Nanobody design against a Caulobacter AraC/XylS-type protein

Target, the HTH araC/xylS-type domain-containing protein from Caulobacter: MRDRGWSGRLWLGRDWWGFEGASGDSRTHGHLCAQVVAGLNGPVRVETEQGLVEAAVIAIAPGVRHRLLASESLRAVYPRPLGRLARRWNVGGWATPVAAAPTEWTTVLTSERLDEALDAEAALGEAETIDPRLRTVLDALDGDLDLAELAGRVGLSPARLRALALAELAAPLSHWRLWLRLETAMLSVRAGESLAAAAAEAGFVDQSHLNRAMRRFFGVTPLTALQLMGER

Starting nanobody, numbered sequentially along its chain: EVQLVESGGGLVQPGGSLRLSCAASDYDIEFKRTGWYRQAPGKGREFVAAIKYEGKTFYADSVKGRFTISRDNSKNTVYLQMNSLRAEDTAVYYCAAYASGRFGEFYWGQGTQVTVSS

Predicted starting complex, target first:
């Protein structure tokens, strides 16, 4: 299955992924990454179980089921979990799962150069401050090591590692593994690897698994993301 | 600033061997993935081989069985042993790496020329 109606540019920032362009009608789904969506040519519309939200900028909390209605011109921003932008925007503390975003975010999202505006906004956020052992685990998490092997690398039991991750990462290690594997796969595709090779290298069982993970996290497939990034 | 430096390229006859090296200038930076890519004149960049943080290796189909990627952590250096070289292996070879702890950062070396010719 392919993404219908998506076209534009997708790029990776240090603390975010960004999309600008036309979006297709997404089906009702939840994804693991928070999403902030701005309409460039009118409001964006998001259906939820509680009804329709329509605004210039909408913030969607991680994991919340929703349907982004098609738009001819929008921007979508996916803050890196625990990154500077996510901290700046207090992603874990949003009171309403889907809501109009603060008015001042409209200025950021409608900036002529979105990437520079997002980097500047992220610079106002605090740096990630997690236990160095968790940082080591996160650096290896996109590989094939299981929890016991990861814990052993940092001198912890599996139970202690799980507890430490719960306390500091705001999301399960499985969510972080998925994010990091997706990052590795997409950067590898941009560097010249085939989707199949990038999937295998990143630890996906096949390209279909990569496609499902990409949709689960961002709502788009790797082929669509590759087309959108392939400008450079 | 992280720099990747390739070496070991050169002119070799078909069937010959070369060993490429890729060294990081800043040994305090640990890479979670390092790989080799190549680009022949007039063609796009092509994946060759990669080695991940835990040591697992990956190869393009065109080089499997002939090329071996390895890493020496004590020297912070990644190697590409190229055997049974063919004319189609002629290209500029680049190493590239993902830095640990740096989201989305992928560093490239300057490249080293490999020419396979009689």
């Amino acid at each position: 299955m392919r993404d219908r109606g998506w076209s534009g540019r997708l790029w990776l920032g240090r603390d975010w992924w960004g999309f600008e362009g036309a979006s297709g009608d997404s089906r009702t789904h939840g994804h693991l990454c928070a999403q902030v969506v701005a309409g460039l040519n009118g409001p964006v519309r998001v259906e939820t179980e509680q009804g329709l939200v329509e605004a210039a900028v909408i913030a969607i909390a991680p994991g919340v089921r929703h349907r982004l209605l098609a738009s001819e011109s929008l921007r979508a921003v996916y803050p890196r979990p625990l990154g500077r932008l996510a901290r700046r925007w207090n992603v874990g503390g949003w009171a309403t799962p889907v809501a109009a975003a603060p008015t001042e975010w409209t200025t950021v999202l409608t900036s002529e150069r979105l990437d520079e505006a997002l980097d500047a906004e992220a610079a106002l956020g605090e740096a990630e401050t997690i236990d160095p052992r968790l940082r080591t685990v996160l650096d290896a998490l996109d590989g094939d090591l299981d929890l016991a092997e990861l814990a052993g690398r940092v001198g912890l039991s599996p139970a202690r590692l799980r507890a430490l991750a719960l306390a500091e990462l705001a999301a399960p290690l499985s969510h972080w593994r998925l994010w990091l594997r997706l990052e590795t796969a997409m950067l590898s595709v941009r560097a010249g690897e085939s989707l199949a090779a990038a999937a295998a290298e990143a630890g996906f069982v096949d390209q279909s698994h990569l496609n499902r993970a990409m949709r689960r996290f961002f709502g788009v497939t790797p082929l669509t993301a590759l087309q959108l990034m392939g400008e450079r | 600033e992280v720099q990747l430096v390739e070496s070991g390229g050169g002119l070799v006859q078909p069937g010959g061997s070369l060993r490429l090296s890729c060294a990081a200038s800043d040994y305090d930076i640990e890479f979670k993935r390092t790989g080799w890519y190549r680009q022949a004149p007039g063609k796009g960049r092509e994946f060759v081989a990669a080695i991940k943080y835990e040591g697992k290796t990956f190869y393009a189909d065109s080089v499997k069985g002939r090329f071996t990627i390895s890493r020496d952590n004590s020297k912070n250096t990644v190697y590409l042993q190229m055997n049974s070289l063919r004319a189609e292996d002629t290209a500029v070879y680049y190493c590239a790496a993902y830095a640990s702890g740096r989201f989305g950062e992928f560093y490239w070396g300057q490249g080293t020329q490999v020419t396979v010719s009689s």

Every structure and binding outcome here is computed rather than measured.

1. The binder takes three changes: Phe58 to Asp in CDR2, and Tyr98 to Arg and Gly101 to Ser in CDR3. Phe58 rests against target Glu201, Tyr98 contacts target Thr184, Leu187 and Ser188, and the Gly101 backbone hydrogen-bonds to target Asp139. The mutant is predicted to impair binding greatly. No reliable pose emerges, though Asp58 may repel Glu201.

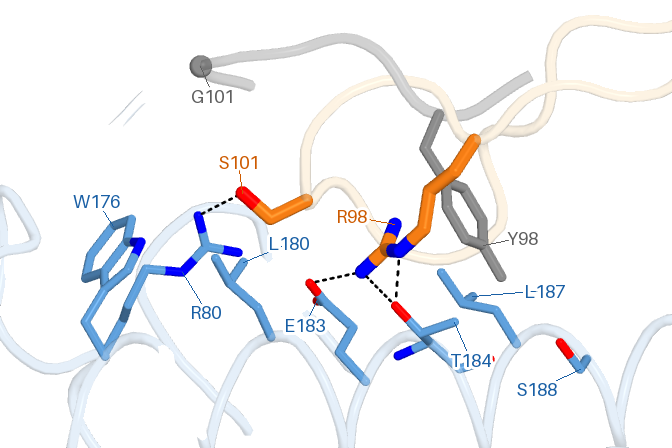
Tyr98 to Arg and Gly101 to Ser near target Glu183, Thr184 and Leu187, with old side chains gray, new ones orange and target residues blue. These views use one predicted model apiece and draw its polar contacts as dashes; the text counts only contacts that most of the models share.

2. Binder Arg33 to Ala, Phe58 to Tyr and Phe103 to Asp come together. Arg33, in CDR1, forms salt bridges with target Glu193 and Glu201, beside Phe58. Phe103, in CDR3, lies against target Arg14, Arg80, Trp179 and Glu183. The modelled interaction gets much weaker, and the binder's placement is uncertain. Lost charge pairing and aromatic packing could both contribute.

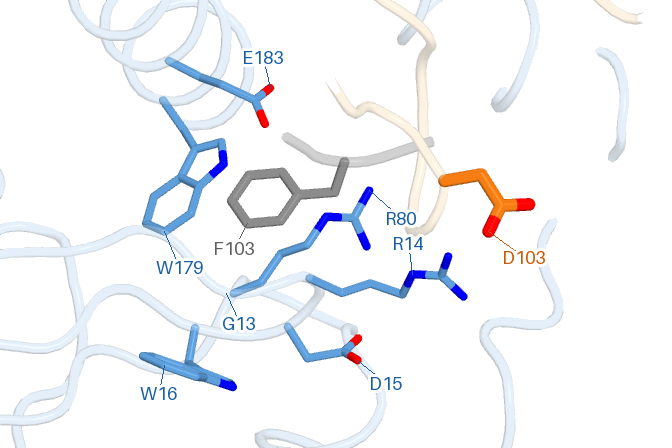
Phe103 to Asp, overlaid on the parent pose, near target Arg14, Arg80 and Trp179.

3. Binder Tyr53 to Asp replaces a CDR2 ring that touches target Ala140. The mutant comes out behind in the prediction, without a dependable pose. With binder Glu54 next door, a second acid may be unwelcome near target Asp144.

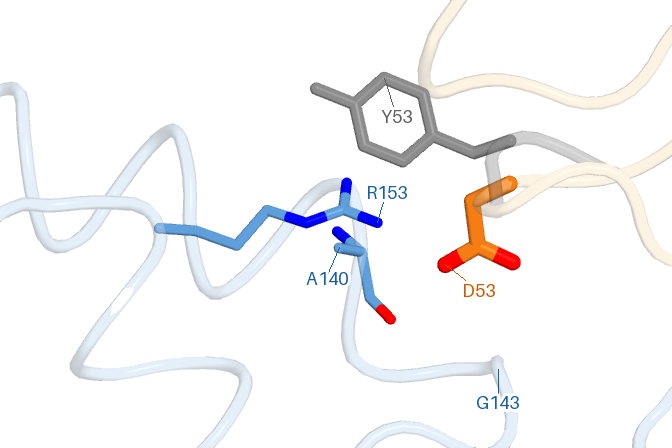
Tyr53 to Asp, overlaid on the parent pose, near target Ala140, Gly143 and Arg153.

4. CDR3 receives Phe103 to Tyr, Gly104 to Ala and Phe106 to Asp. Phe103 sits by target Arg14 and Arg80, the Gly104 backbone bonds to target Glu183, and Phe106 covers target Ala191. Predicted binding is about unchanged, and the parent sequence stays. Tyr103 meets target Arg80, Leu180 and Glu183, Ala104 meets Arg14, and Asp106 only grazes target Arg190. New packing may offset lost contacts, including those of binder Gly101 and Trp108.

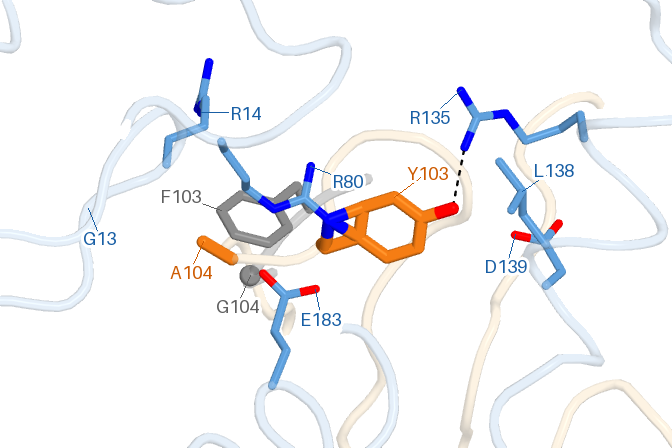
Phe103 to Tyr and Gly104 to Ala near target Arg14, Arg80 and Glu183.

5. Binder Arg33 to Gln puts a neutral amide in place of the partner of target Glu193 and Glu201. This is predicted to impair binding severely. The complex cannot be modelled with confidence, but the single change suggests that these two acids need a positive counterpart.

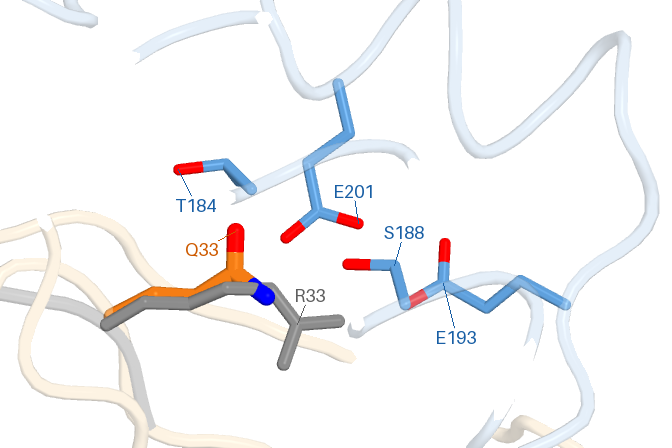
Arg33 to Gln, overlaid on the parent pose, near target Glu193 and Glu201.

6. The binder changes are Glu54 to Lys, Tyr98 to Ala and Phe103 to Tyr. Glu54 touches target Leu145 and bonds to the backbone of target Asp144, close to its negative charge. The two rings line the target helix around Glu183 and Thr184. The mutant falls far behind in the prediction, with no settled pose. Stripping position 98 to a methyl group may leave a gap.

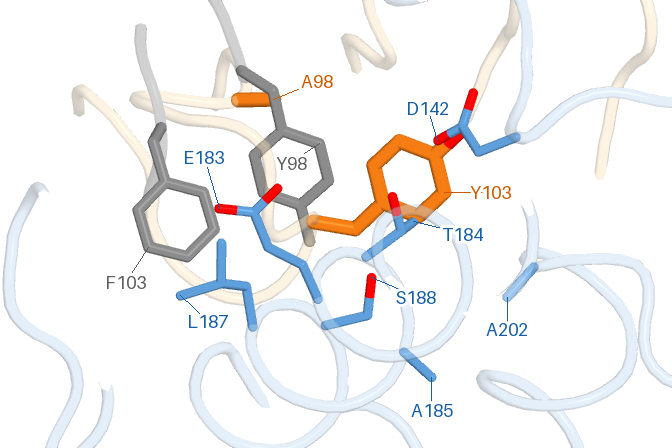
Phe103 to Tyr and Tyr98 to Ala, overlaid on the parent pose, near target Glu183, Thr184 and Leu187.

7. Binder Tyr53 to Gly, Phe58 to Ile and Gly104 to Phe alter residues touching target Ala140, Glu201 and Glu183, respectively. The modelled interaction weakens sharply. Without a trustworthy pose, the loss of two rings cannot be separated from possible crowding at position 104.

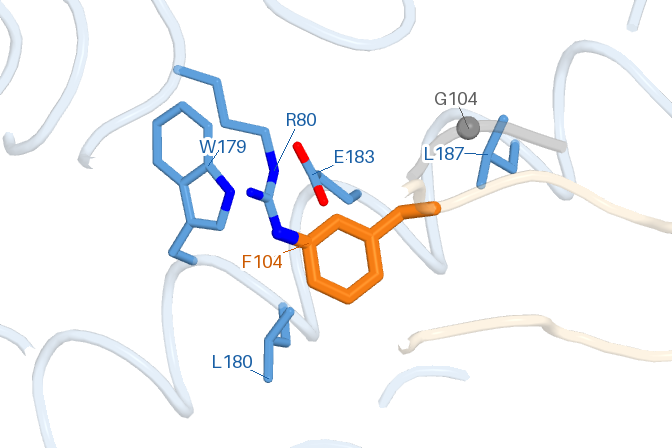
Gly104 to Phe near target Arg80, Trp179 and Glu183.

8. Binder Phe106 to Lys exchanges the ring over target Ala191 for a flexible, charged chain. The mutant comes out far behind in the prediction and cannot be placed reliably. Lysine may suit this small nonpolar patch poorly, although mutant 4 tolerates Asp here alongside other changes.

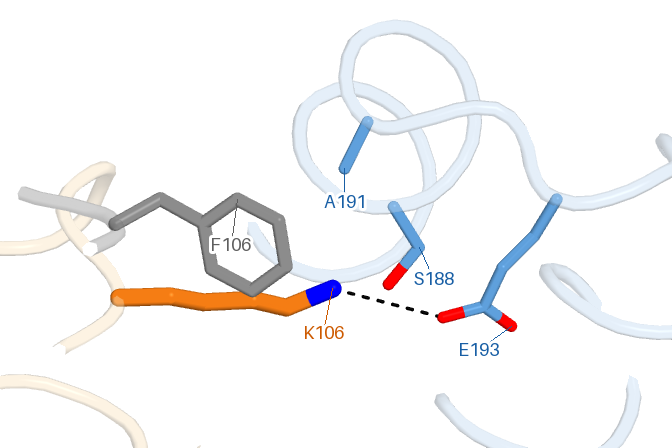
Phe106 to Lys near target Ser188, Ala191 and Glu193.

9. This mutant combines binder Lys32 to Met, Gly101 to Lys and Phe103 to Trp. Lys32, in CDR1, brushes target Asp139 and Asp142, Gly101 bonds to Asp139, and Phe103 contacts target Arg14 and Arg80. The set is predicted to impair binding heavily. The geometry is uncertain, but CDR3 may lack room for the larger side chains.

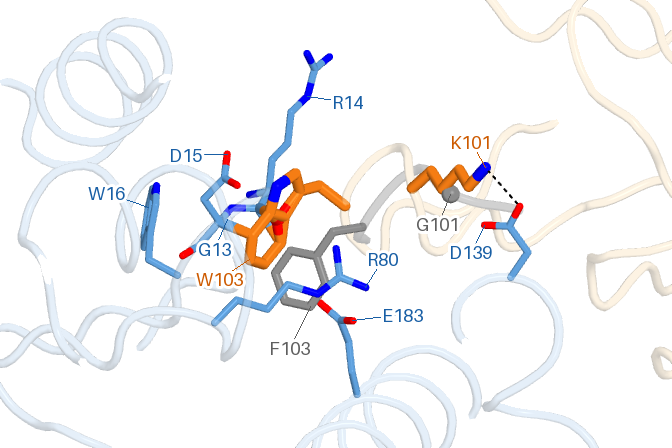
Phe103 to Trp and Gly101 to Lys near target Arg14, Arg80 and Asp139.

10. Next are binder Lys32 to Tyr, Ala50 to Arg and Tyr53 to Trp. Lys32 skims target Asp139, Ala50 in CDR2 just reaches target Glu201, and Tyr53 leans on target Ala140. The modelled interaction becomes far weaker, leaving no clear pose. All three changes add bulk, so crowding is plausible.

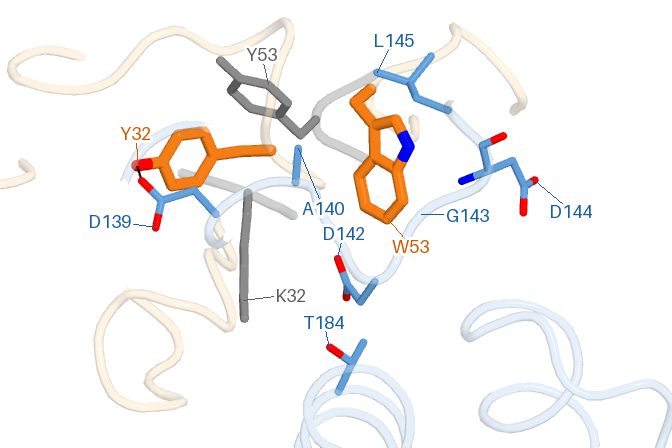
Tyr53 to Trp and Lys32 to Tyr near target Asp139, Ala140 and Asp142.

11. Binder Arg33 to Asn, Gly101 to Asp and Phe103 to Glu change the partners of the target's Glu193 and Glu201 pair, Asp139, and the patch around Glu183, respectively. The prediction puts this mutant far behind, its placement unresolved. Removing a positive charge and adding two negative ones probably conflicts with these acidic surroundings.

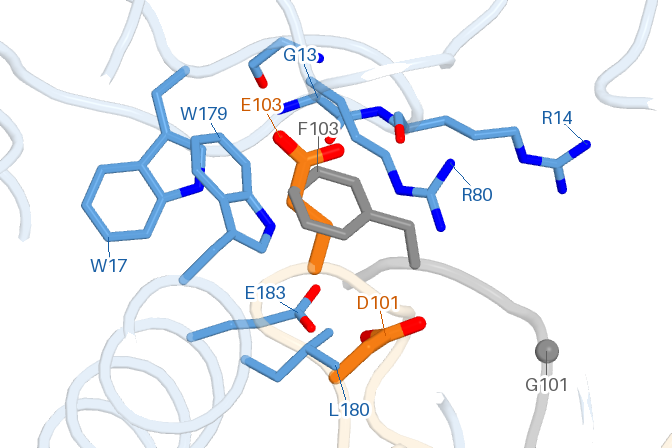
Phe103 to Glu and Gly101 to Asp, overlaid on the parent pose, near target Arg14, Arg80 and Glu183.

12. Binder Phe58 to Asn swaps the ring against target Glu201 for a small polar group. It is predicted to impair binding greatly. No convincing pose forms, perhaps because Asn cannot cover the glutamate's carbon chain as the ring does.

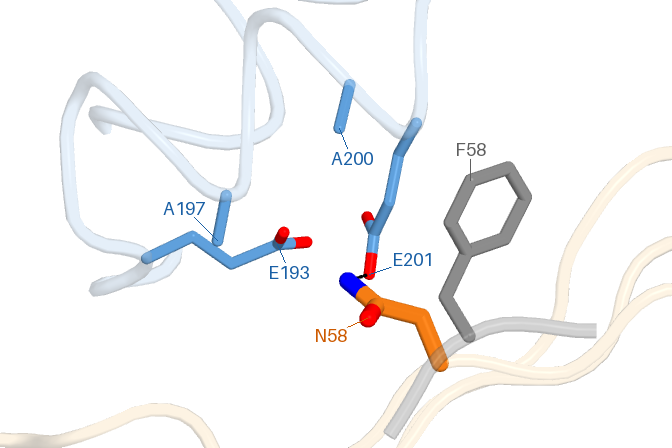
Phe58 to Asn near target Glu193, Ala200 and Glu201.

13. The binder takes Tyr53 to Asp, Glu54 to Lys and Arg102 to Ile. Tyr53 touches target Ala140, Glu54 sits by target Asp144 and Leu145, and Arg102 in CDR3 has no consistent partner. The modelled interaction gets much stronger, and this mutant becomes the parent sequence. In a shifted pose, Asp53 hydrogen-bonds to the backbone of target Asp144 and Leu145 despite the nearby like charge. Lys54 forms a salt bridge with target Glu149, as binder Lys52 now does with Asp144. Ile102 touches target Ile130, and its backbone bonds to target Arg80. Since Asp53 alone is unfavorable, the neighboring charge reversal may be what accommodates it, though Ile102 could also contribute.

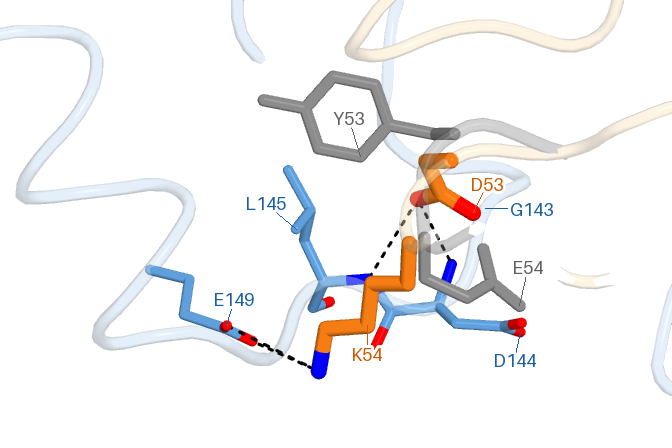
Tyr53 to Asp and Glu54 to Lys near target Asp144, Leu145 and Glu149, with the earlier binder overlaid on the mutant's pose.

14. CDR2 receives Lys52 to Gln, Asp53 to Asn and Phe58 to Tyr. Lys52 pairs with target Asp144, Asp53 bonds to that loop's backbone, and Phe58 rests on target Glu201. The mutant comes out far behind the parent sequence in the prediction. Its pose is unreliable, so the missing Lys52 charge is only one candidate cause.

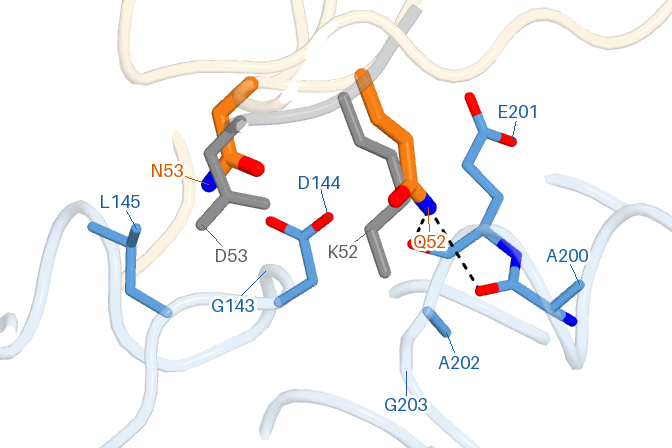
Lys52 to Gln and Asp53 to Asn near target Asp144, Leu145 and Glu201.

15. Binder Tyr98 to Arg replaces a ring that now rests on target Thr184. The change is predicted to improve binding greatly and joins the parent sequence. Arg98 forms a salt bridge with target Glu183, lies along target Leu187, and hydrogen-bonds to Thr184 and the target Leu180 backbone. Binder Gly101 regains its bond to target Asp139. These gains likely outweigh repulsion from nearby target Arg80. Mutant 1 carries the same change, so its other changes or its different parent probably mask the benefit.

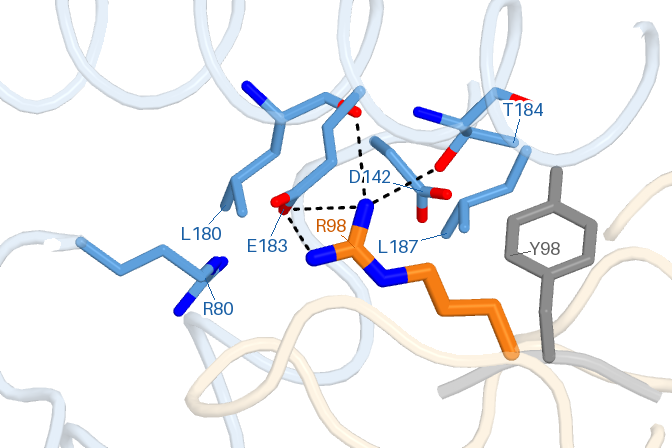
Tyr98 to Arg near target Arg80, Leu180, Glu183 and Thr184.

16. Binder Phe106 to Asn alters a residue now spanning target Leu187, Ser188 and Ala191. The modelled interaction gets far weaker, and the parent sequence is kept. Asn106 makes only glancing contact with Leu187, which suggests that lost nonpolar packing is costly in this pose.

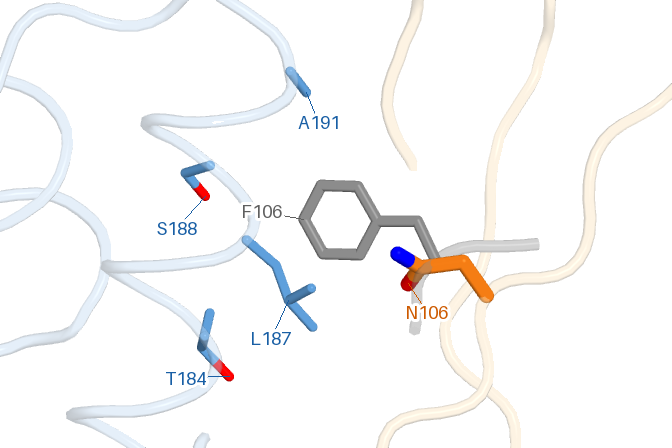
Phe106 to Asn near target Leu187, Ser188 and Ala191.

The best predicted design is mutant 15, far ahead of the start, with Tyr53 to Asp, Glu54 to Lys, Tyr98 to Arg and Arg102 to Ile: EVQLVESGGGLVQPGGSLRLSCAASDYDIEFKRTGWYRQAPGKGREFVAAIKDKGKTFYADSVKGRFTISRDNSKNTVYLQMNSLRAEDTAVYYCAARASGIFGEFYWGQGTQVTVSS

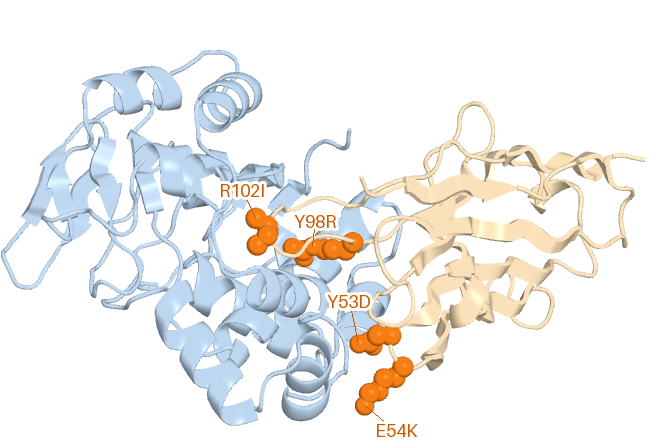
The final complex, with the target pale blue, the binder pale orange and side chains that differ from the start as orange spheres.

The predictions favor positive binder side chains matched to particular target acids: Arg33 with Glu193 and Glu201, Arg98 with Glu183, Lys52 with Asp144, and Lys54 with Glu149. Single changes support both arginines, while the lysines are tested only in groups. Binder Asp53, which grips the backbone of a target loop, is favored in company with Lys54 and Ile102, but not alone.

They also favor aromatic packing, with binder Phe58 against target Glu201 and binder Phe106 on the target helix from Leu187 to Ala191. Less directly, they support a ring at binder position 103 and small residues at 101 and 104, where the backbone makes the bonds.

The changes to avoid, by these predictions, are neutralizing binder Arg33, swapping Phe58 or Phe106 alone for a polar residue, and probably adding several bulky or acidic side chains at once. Context matters throughout, since a change from an unfavorable mutant can come out ahead with different neighbors.